Target, a PaaX-like C-terminal domain-containing protein: MVHHLRFFFEAGVDTPLWPEDMASPYGYPCDLARLPISRETRDELARLSEWYQSSIDWDYPPNPSPWSDEESRRFKQQALGALDVLRRELGAGFVVRDESLL

Starting antibody Fv: VH: QVQLQQSGPRLVRPSQTLSLTCAISGDFIHPFVSISSWIRQSPSRGLEWLGRTYTFPGGKNDYAVSVKSRITVNPDTSRNQFTLQLNSVTPEDTALYYCARDNMEGGRFIDGFEYWGQGTLVTVSS VL: QSALTQPASVSGSPGQSITISCTGTSSDIGSYDYVSWYQQHPDKAPKVLLYEVSNRPSGVSSRFSGSKSGNTASLTISGLQAEDQADYHCSSPADKKEQVFGGGTKLTVL

Here is the predicted structure of the unmutated complex.
């Protein structure tokens, strides 16, 4: 059996990893402790999710992102790197779709 | 497919508290965060924004200056709901009350009310 | 008195284009590029037509377009149809994190 996961960042959410539906045994969003990934990868995904929150103007969230173009590029690069590590650690039992729109 | 369903009394006496509830359903992809507002409509004043609440940690409610001393908007994330309480009402608070939710695109908030409740006509009279 | 000024009514014939204005101040439309427009048929809740001045949500006809210059936003409806007969409202963020609406415009299709 191959498990399908979704990768995207969400305002107010501390992980970018999601199941296909809310009934998933991994949780909604995924509880990373239930997945066969390293602590280092869990910490990196958490770090990226927290960093993503800084892309939102929490004084008025609909305002433009306070990130510069350079910060946006840095984030995209690190997020793609984390996705690569995540896919490698999960192995052939999982398929992770990049829905991050980065 | 987000739907907002309103409930609450339609007749309130002067000096009492008007209380309305808005239940949000159908948004299984983004259940955790929203910006939600109460808006009322009357023939004399048209649409009037009353206030907003945020369903994420650290969000501070914003209220229209005209009602700021009398209004509270409360999220109830465990029930995917939010409420309006307007204290010390007068007949001038008679209006059609709407709840509304801001748009969200690509995991980011967008200014504008994409989703509206069905409306509740609240009459304030003796 | 609404914070944003709209004409009380406008009219047009099928196939024509009409424009509805929405005028505010430097404390709202003048400082924010977040004007939204709503269509409201009788006994219905408003429905968003445009957000962020000129963006159309999915499912909204390309006959609706928007623009802004200084303190004035405009909604243009081209190829006017009978079902466009409704009330139209503009909205903008304002200073002190408020949201403000125009007084509404009744569009009559002749």

The site is mostly loops. One stretch presents Trp58, Asp59, Tyr60, Pro61, Pro62 and Asn63, while Phe8, Trp18, Met22, Tyr28 and the acidic Glu10 and Glu99 offer further surface. Binder residues are marked HC (heavy chain) or LC (light chain) and numbered sequentially along each chain; unmarked residues are the target's. All structures are modelled, and all effects on binding are computed from them rather than measured.

The first variant carries LC Y34F in CDR-L1. The starting design has no reliable placement on the target, so the tyrosine's contacts are unknown. The mutation is predicted to be neutral and is not kept. Without the hydroxyl, placement remains uncertain.

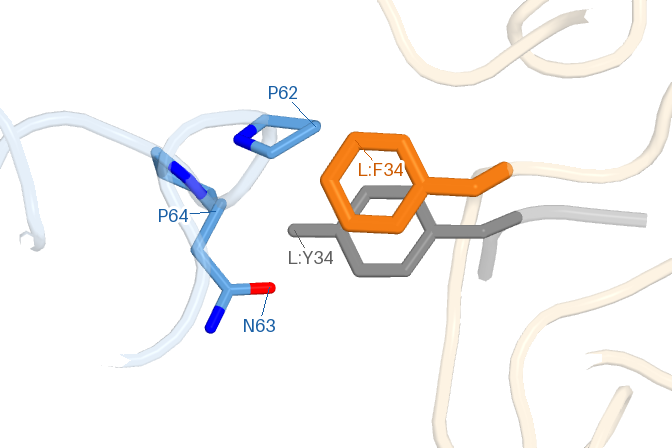
LC Y34F beside Pro62, Asn63 and Pro64, with the old side chain gray, the new one orange and target residues blue. These views use one predicted model apiece and draw its polar contacts as dashes; the text goes by what most predictions agree on, which may be fewer bonds.

HC I35N in CDR-H1 comes with HC R52L and HC Y54F in CDR-H2, again with the original contacts unknown. Predicted affinity is about the same, and the start remains the working design. HC Phe54 rests on Pro61, while the other new residues find no consistent partner.

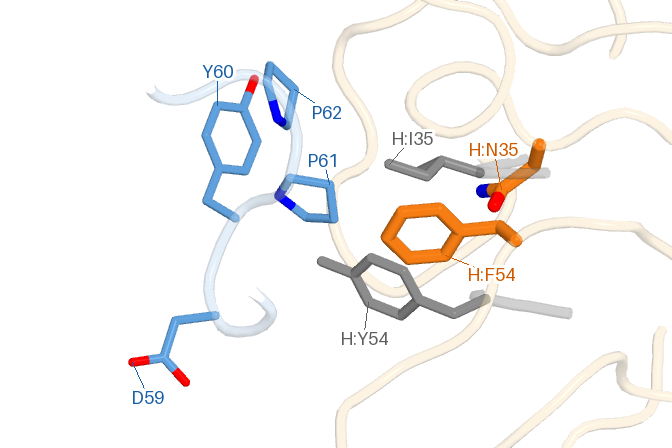
HC Y54F and HC I35N with Asp59 through Pro62.

HC G107R puts a long, positive side chain on a CDR-H3 glycine with no assignable contacts. Predicted affinity increases, and this becomes the working design. HC Arg107 lies against Phe8 and forms a salt bridge with Glu10, which probably helps anchor the antibody.

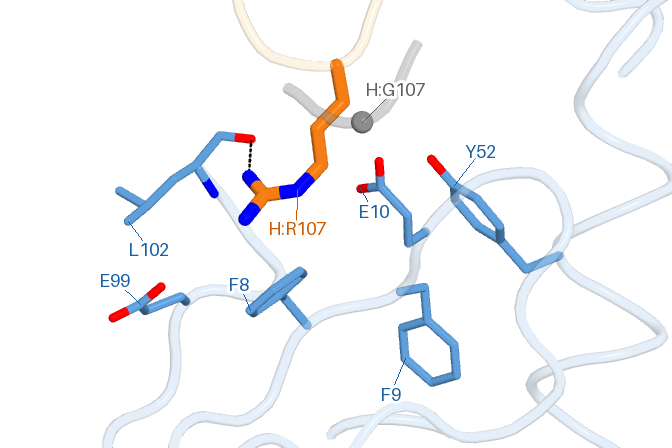
HC G107R with Phe8, Glu10, Tyr52 and Glu99.

HC R52F and HC Y54F replace an arginine that grazes Tyr60 and a tyrosine resting on Pro61. The pair is predicted to be deleterious and is dropped. The antibody can no longer be placed reliably, so contacts cannot show which mutation is responsible.

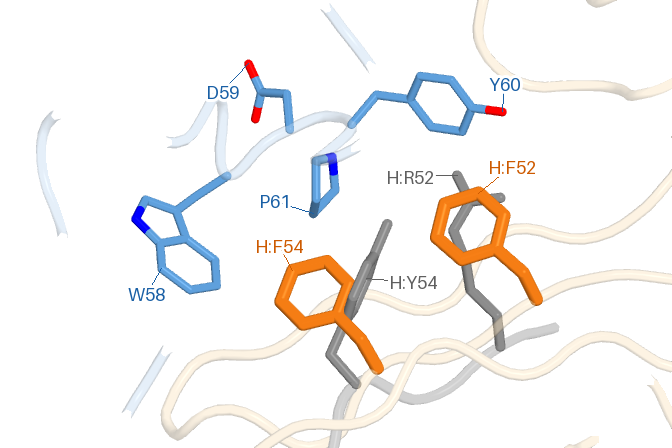
HC Y54F and HC R52F with Trp58 through Pro61.

LC P93L changes a CDR-L3 proline that only just reaches Tyr60. It is predicted to be beneficial and is kept. The leucine packs against that ring, likely because it extends farther. LC Lys97 and LC Gln99 also engage Tyr60, and LC Tyr34 gains a hydrogen bond to the Asn63 backbone, although HC Phe32 leaves Tyr28.

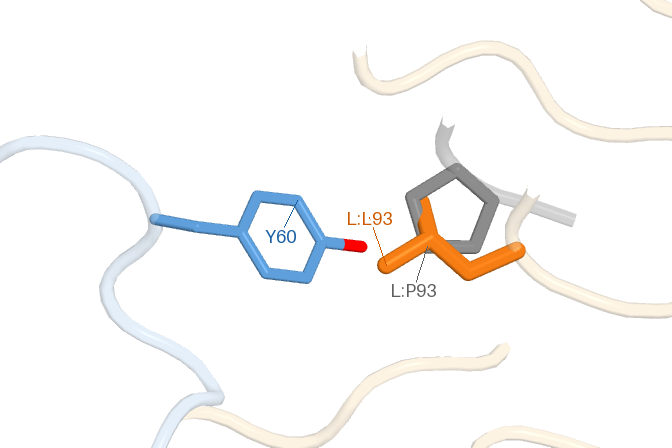
LC P93L with Tyr60.

HC F56K removes a CDR-H2 ring lying on Trp58 and Pro61, while HC G106Y enlarges a CDR-H3 residue with no lasting contact. Predicted affinity increases, and both are carried forward. The lysine merely brushes Gly12 and the tyrosine finds no regular partner, so the benefit may be indirect. Elsewhere, HC Val33 meets Glu10, LC Tyr34 meets Pro62, and HC Arg107 bonds to the Glu99 backbone while escaping the like charge of Arg6.

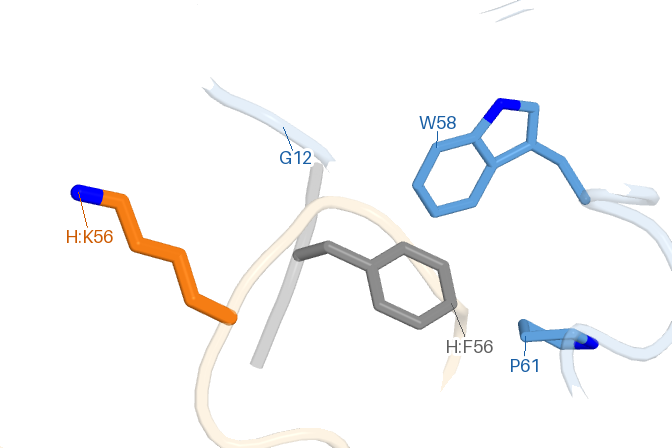
HC F56K with Gly12, Trp58 and Pro61.

HC R108T shortens a CDR-H3 residue in marginal contact with Pro62. Predicted affinity decreases sharply, and the arginine stays. The variant has no dependable binding orientation. So light a contact does not explain the loss; the arginine may support the loop's shape or supply useful charge.

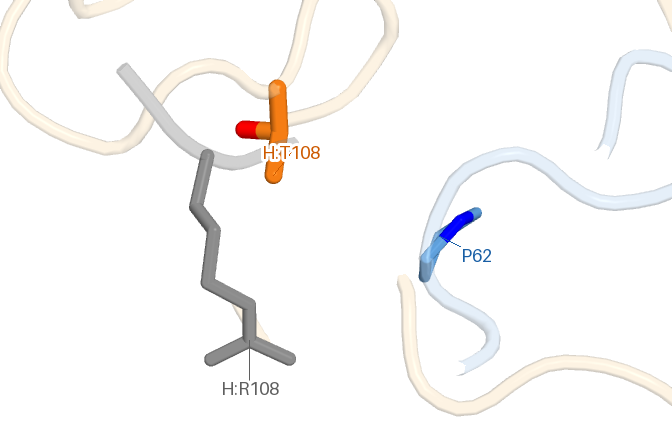
HC R108T with Pro62.

HC F109I in CDR-H3 is paired with LC Y34H. The phenylalanine covers Ala11, Pro61 and Pro62; the tyrosine lies against Tyr60 and Pro62 and hydrogen-bonds to Pro62 and Asn63. The pair is predicted to be neutral and is not adopted. Isoleucine still meets the prolines, and histidine holds Pro62 and Asn63. New packing of HC Pro31 on Trp18 and Tyr28 may offset what the smaller side chains give up.

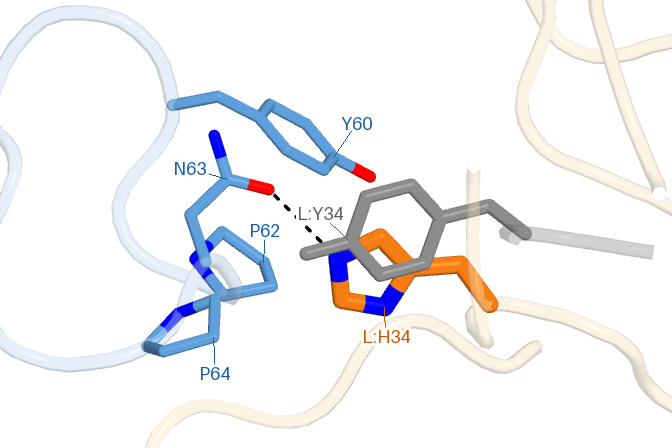
LC Y34H with Tyr60, Pro62, Asn63 and Pro64.

Next come HC F32Y, HC V33I, HC R108K and HC D111N. In CDR-H1, HC Phe32 touches Glu10, Trp18 and Tyr28, and HC Val33 touches Glu10. In CDR-H3, HC Arg108 skims Pro62, while HC Asp111 packs against Tyr60 and Pro62 and hydrogen-bonds to the former. The set is predicted to be strongly deleterious and is discarded. The new tyrosine retains only Trp18, the isoleucine shifts to Ala11 and Trp58, the lysine has no stable partner, and the asparagine keeps only the hydrogen bond. Thinner packing may be the cause, but no single mutation can be blamed.

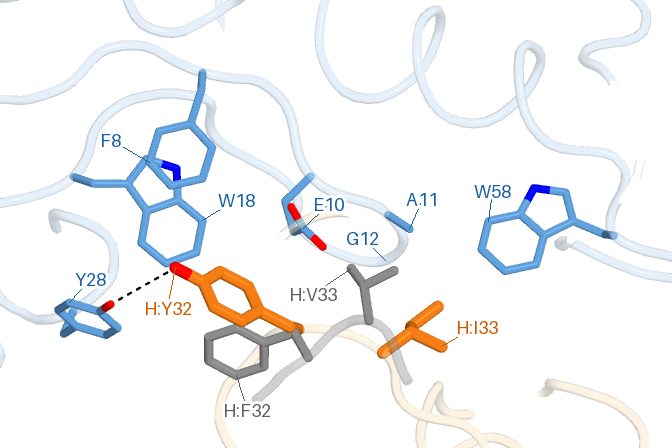
HC F32Y and HC V33I with Glu10, Ala11, Trp18, Tyr28 and Trp58.

HC P31I in CDR-H1, with HC M104K and HC E114A in CDR-H3, alters residues that make no persistent contact. Predicted affinity increases, and all three enter the working design. HC Ile31 sits on Trp18 and Tyr28, HC Lys104 forms a salt bridge with Glu10, and HC Ala114 stays unengaged. Hydrophobic burial and charge pairing could both contribute.

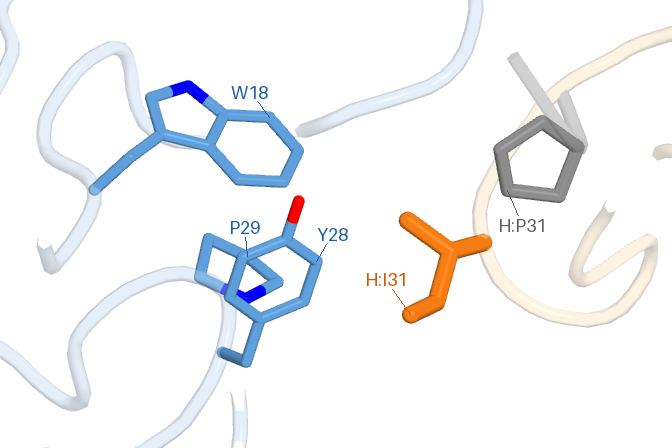
HC P31I with Trp18, Tyr28 and Pro29, the old binder superimposed on the new pose.

HC F109W enlarges the ring over Ala11, Pro61 and Pro62. Predicted affinity decreases steeply, so phenylalanine is retained. Tryptophan touches the same residues, while LC Lys97 loses its bond to the Asp59 backbone. The contacts hardly account for the drop, though the indole may be too bulky here.

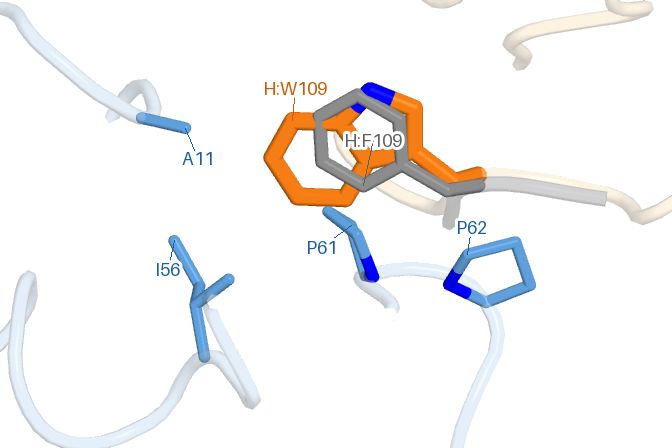
HC F109W with Ala11, Ile56, Pro61 and Pro62.

Another variant combines HC F32W, HC K56L, HC D111A and LC Y34L. The phenylalanine spans Glu10, Trp18 and Tyr28, and the lysine has no regular partner. The aspartate and tyrosine both touch Pro62 and hydrogen-bond to Tyr60 and Asn63, respectively. The combination is predicted to be highly deleterious and is set aside. No trustworthy pose emerges. Removing hydrogen-bonding groups is one plausible cause, but the effects cannot be separated.

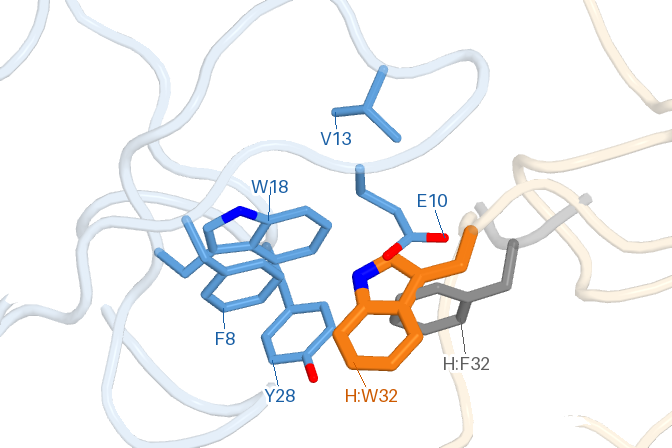
HC F32W with Phe8, Glu10, Val13, Trp18 and Tyr28.

HC Y54W widens the CDR-H2 ring that rests on Pro61. The change is predicted to be neutral, and tyrosine stays. Tryptophan additionally reaches Trp58, but LC Lys97 loses its bond to the Asp59 backbone, perhaps cancelling the gain.

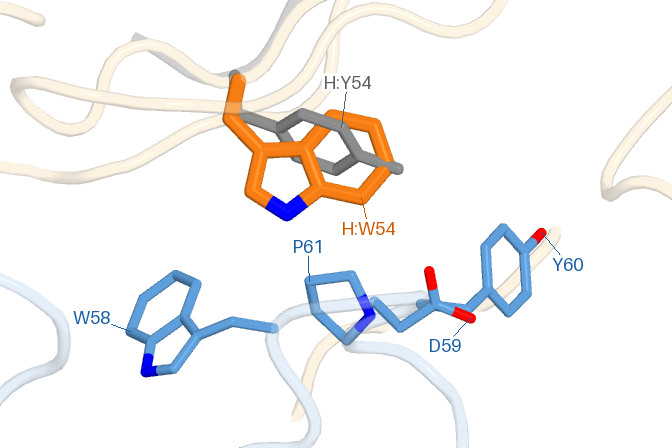
HC Y54W with Trp58 through Pro61.

LC K97N replaces a CDR-L3 lysine that lies along Asp59 and Tyr60, holding Asp59 by a salt bridge and a backbone hydrogen bond. Predicted affinity is essentially unchanged, so the working design stands. Asparagine keeps the backbone bond and the Tyr60 contact, and hydrogen-bonds to the Asp59 side chain. A neutral donor apparently suffices.

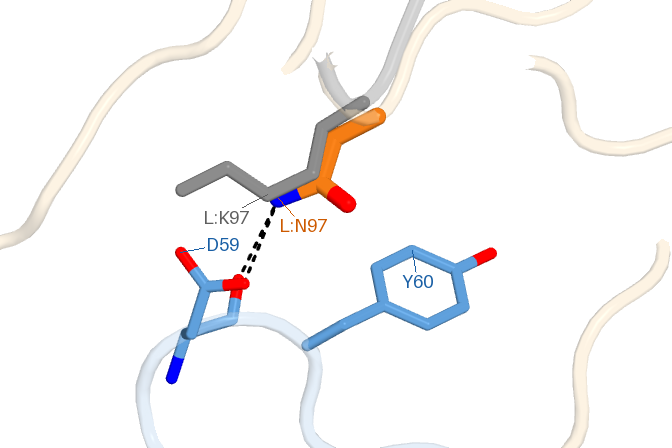
LC K97N with Asp59 and Tyr60.

HC F32G, HC V33L, HC N103G and LC Y34H are tried together. Beforehand, HC Phe32 covers Glu10, Trp18 and Tyr28, HC Val33 touches Ala11 and Trp58, HC Asn103 in CDR-H3 is unengaged, and LC Tyr34 holds Tyr60, Pro62 and Asn63. The set is predicted to be beneficial and is kept. HC Gly32 only brushes Ala11 through Val13, but HC Leu33 makes a backbone-to-backbone hydrogen bond with Ala11 and packs against Ala11, Trp58 and Pro61. HC Phe28 picks up Tyr28, LC His34 retains Pro62 and Asn63, and HC Gly103 has no lasting contact. Losing the HC Phe32 ring may let CDR-H1 settle closer, though no variant isolates this.

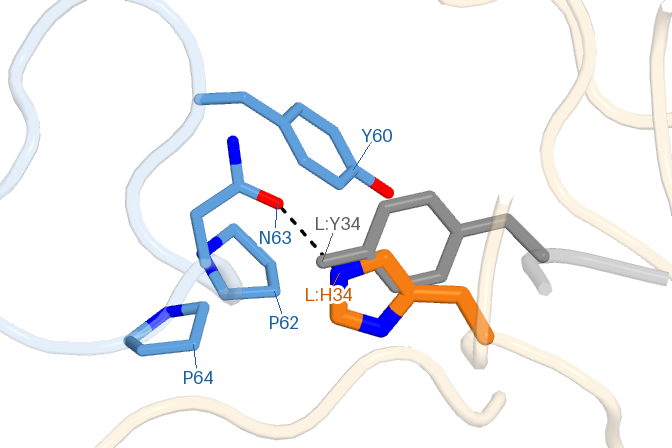
LC Y34H beside Tyr60 and Pro62 through Pro64.

This variant is the best overall, with predicted affinity far above that of the start: VH: QVQLQQSGPRLVRPSQTLSLTCAISGDFIHIGLSISSWIRQSPSRGLEWLGRTYTKPGGKNDYAVSVKSRITVNPDTSRNQFTLQLNSVTPEDTALYYCARDGKEYRRFIDGFAYWGQGTLVTVSS VL: QSALTQPASVSGSPGQSITISCTGTSSDIGSYDHVSWYQQHPDKAPKVLLYEVSNRPSGVSSRFSGSKSGNTASLTISGLQAEDQADYHCSSLADKKEQVFGGGTKLTVL

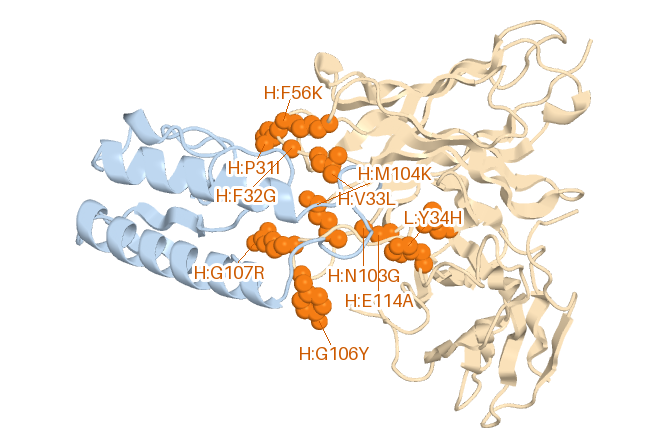
The final complex, with the target pale blue, the binder pale orange and side chains that differ from the start as orange spheres.

The predictions favor a binder that surrounds the Trp58 to Asn63 loop with hydrophobic side chains: leucines at HC 33 and LC 93, isoleucine at HC 35, an aromatic at HC 54 and a moderately sized nonpolar residue at HC 109. Polar partners complete the fit, with HC Asp111 for Tyr60, tyrosine or histidine at LC 34 for Asn63, and lysine or asparagine at LC 97 for Asp59. Beyond that loop, they favor HC Phe28 and HC Ile31 over Trp18, Met22 and Tyr28, and positive charges at HC 104 and HC 107 facing Glu10 and Glu99.

They disfavor tryptophan at HC 109 and replacing HC Arg108, which in the final model bonds to the Ser55 backbone and touches Ser65. Variants that both enlarge HC 32 and replace HC Asp111 also fare badly, although each carries other mutations too.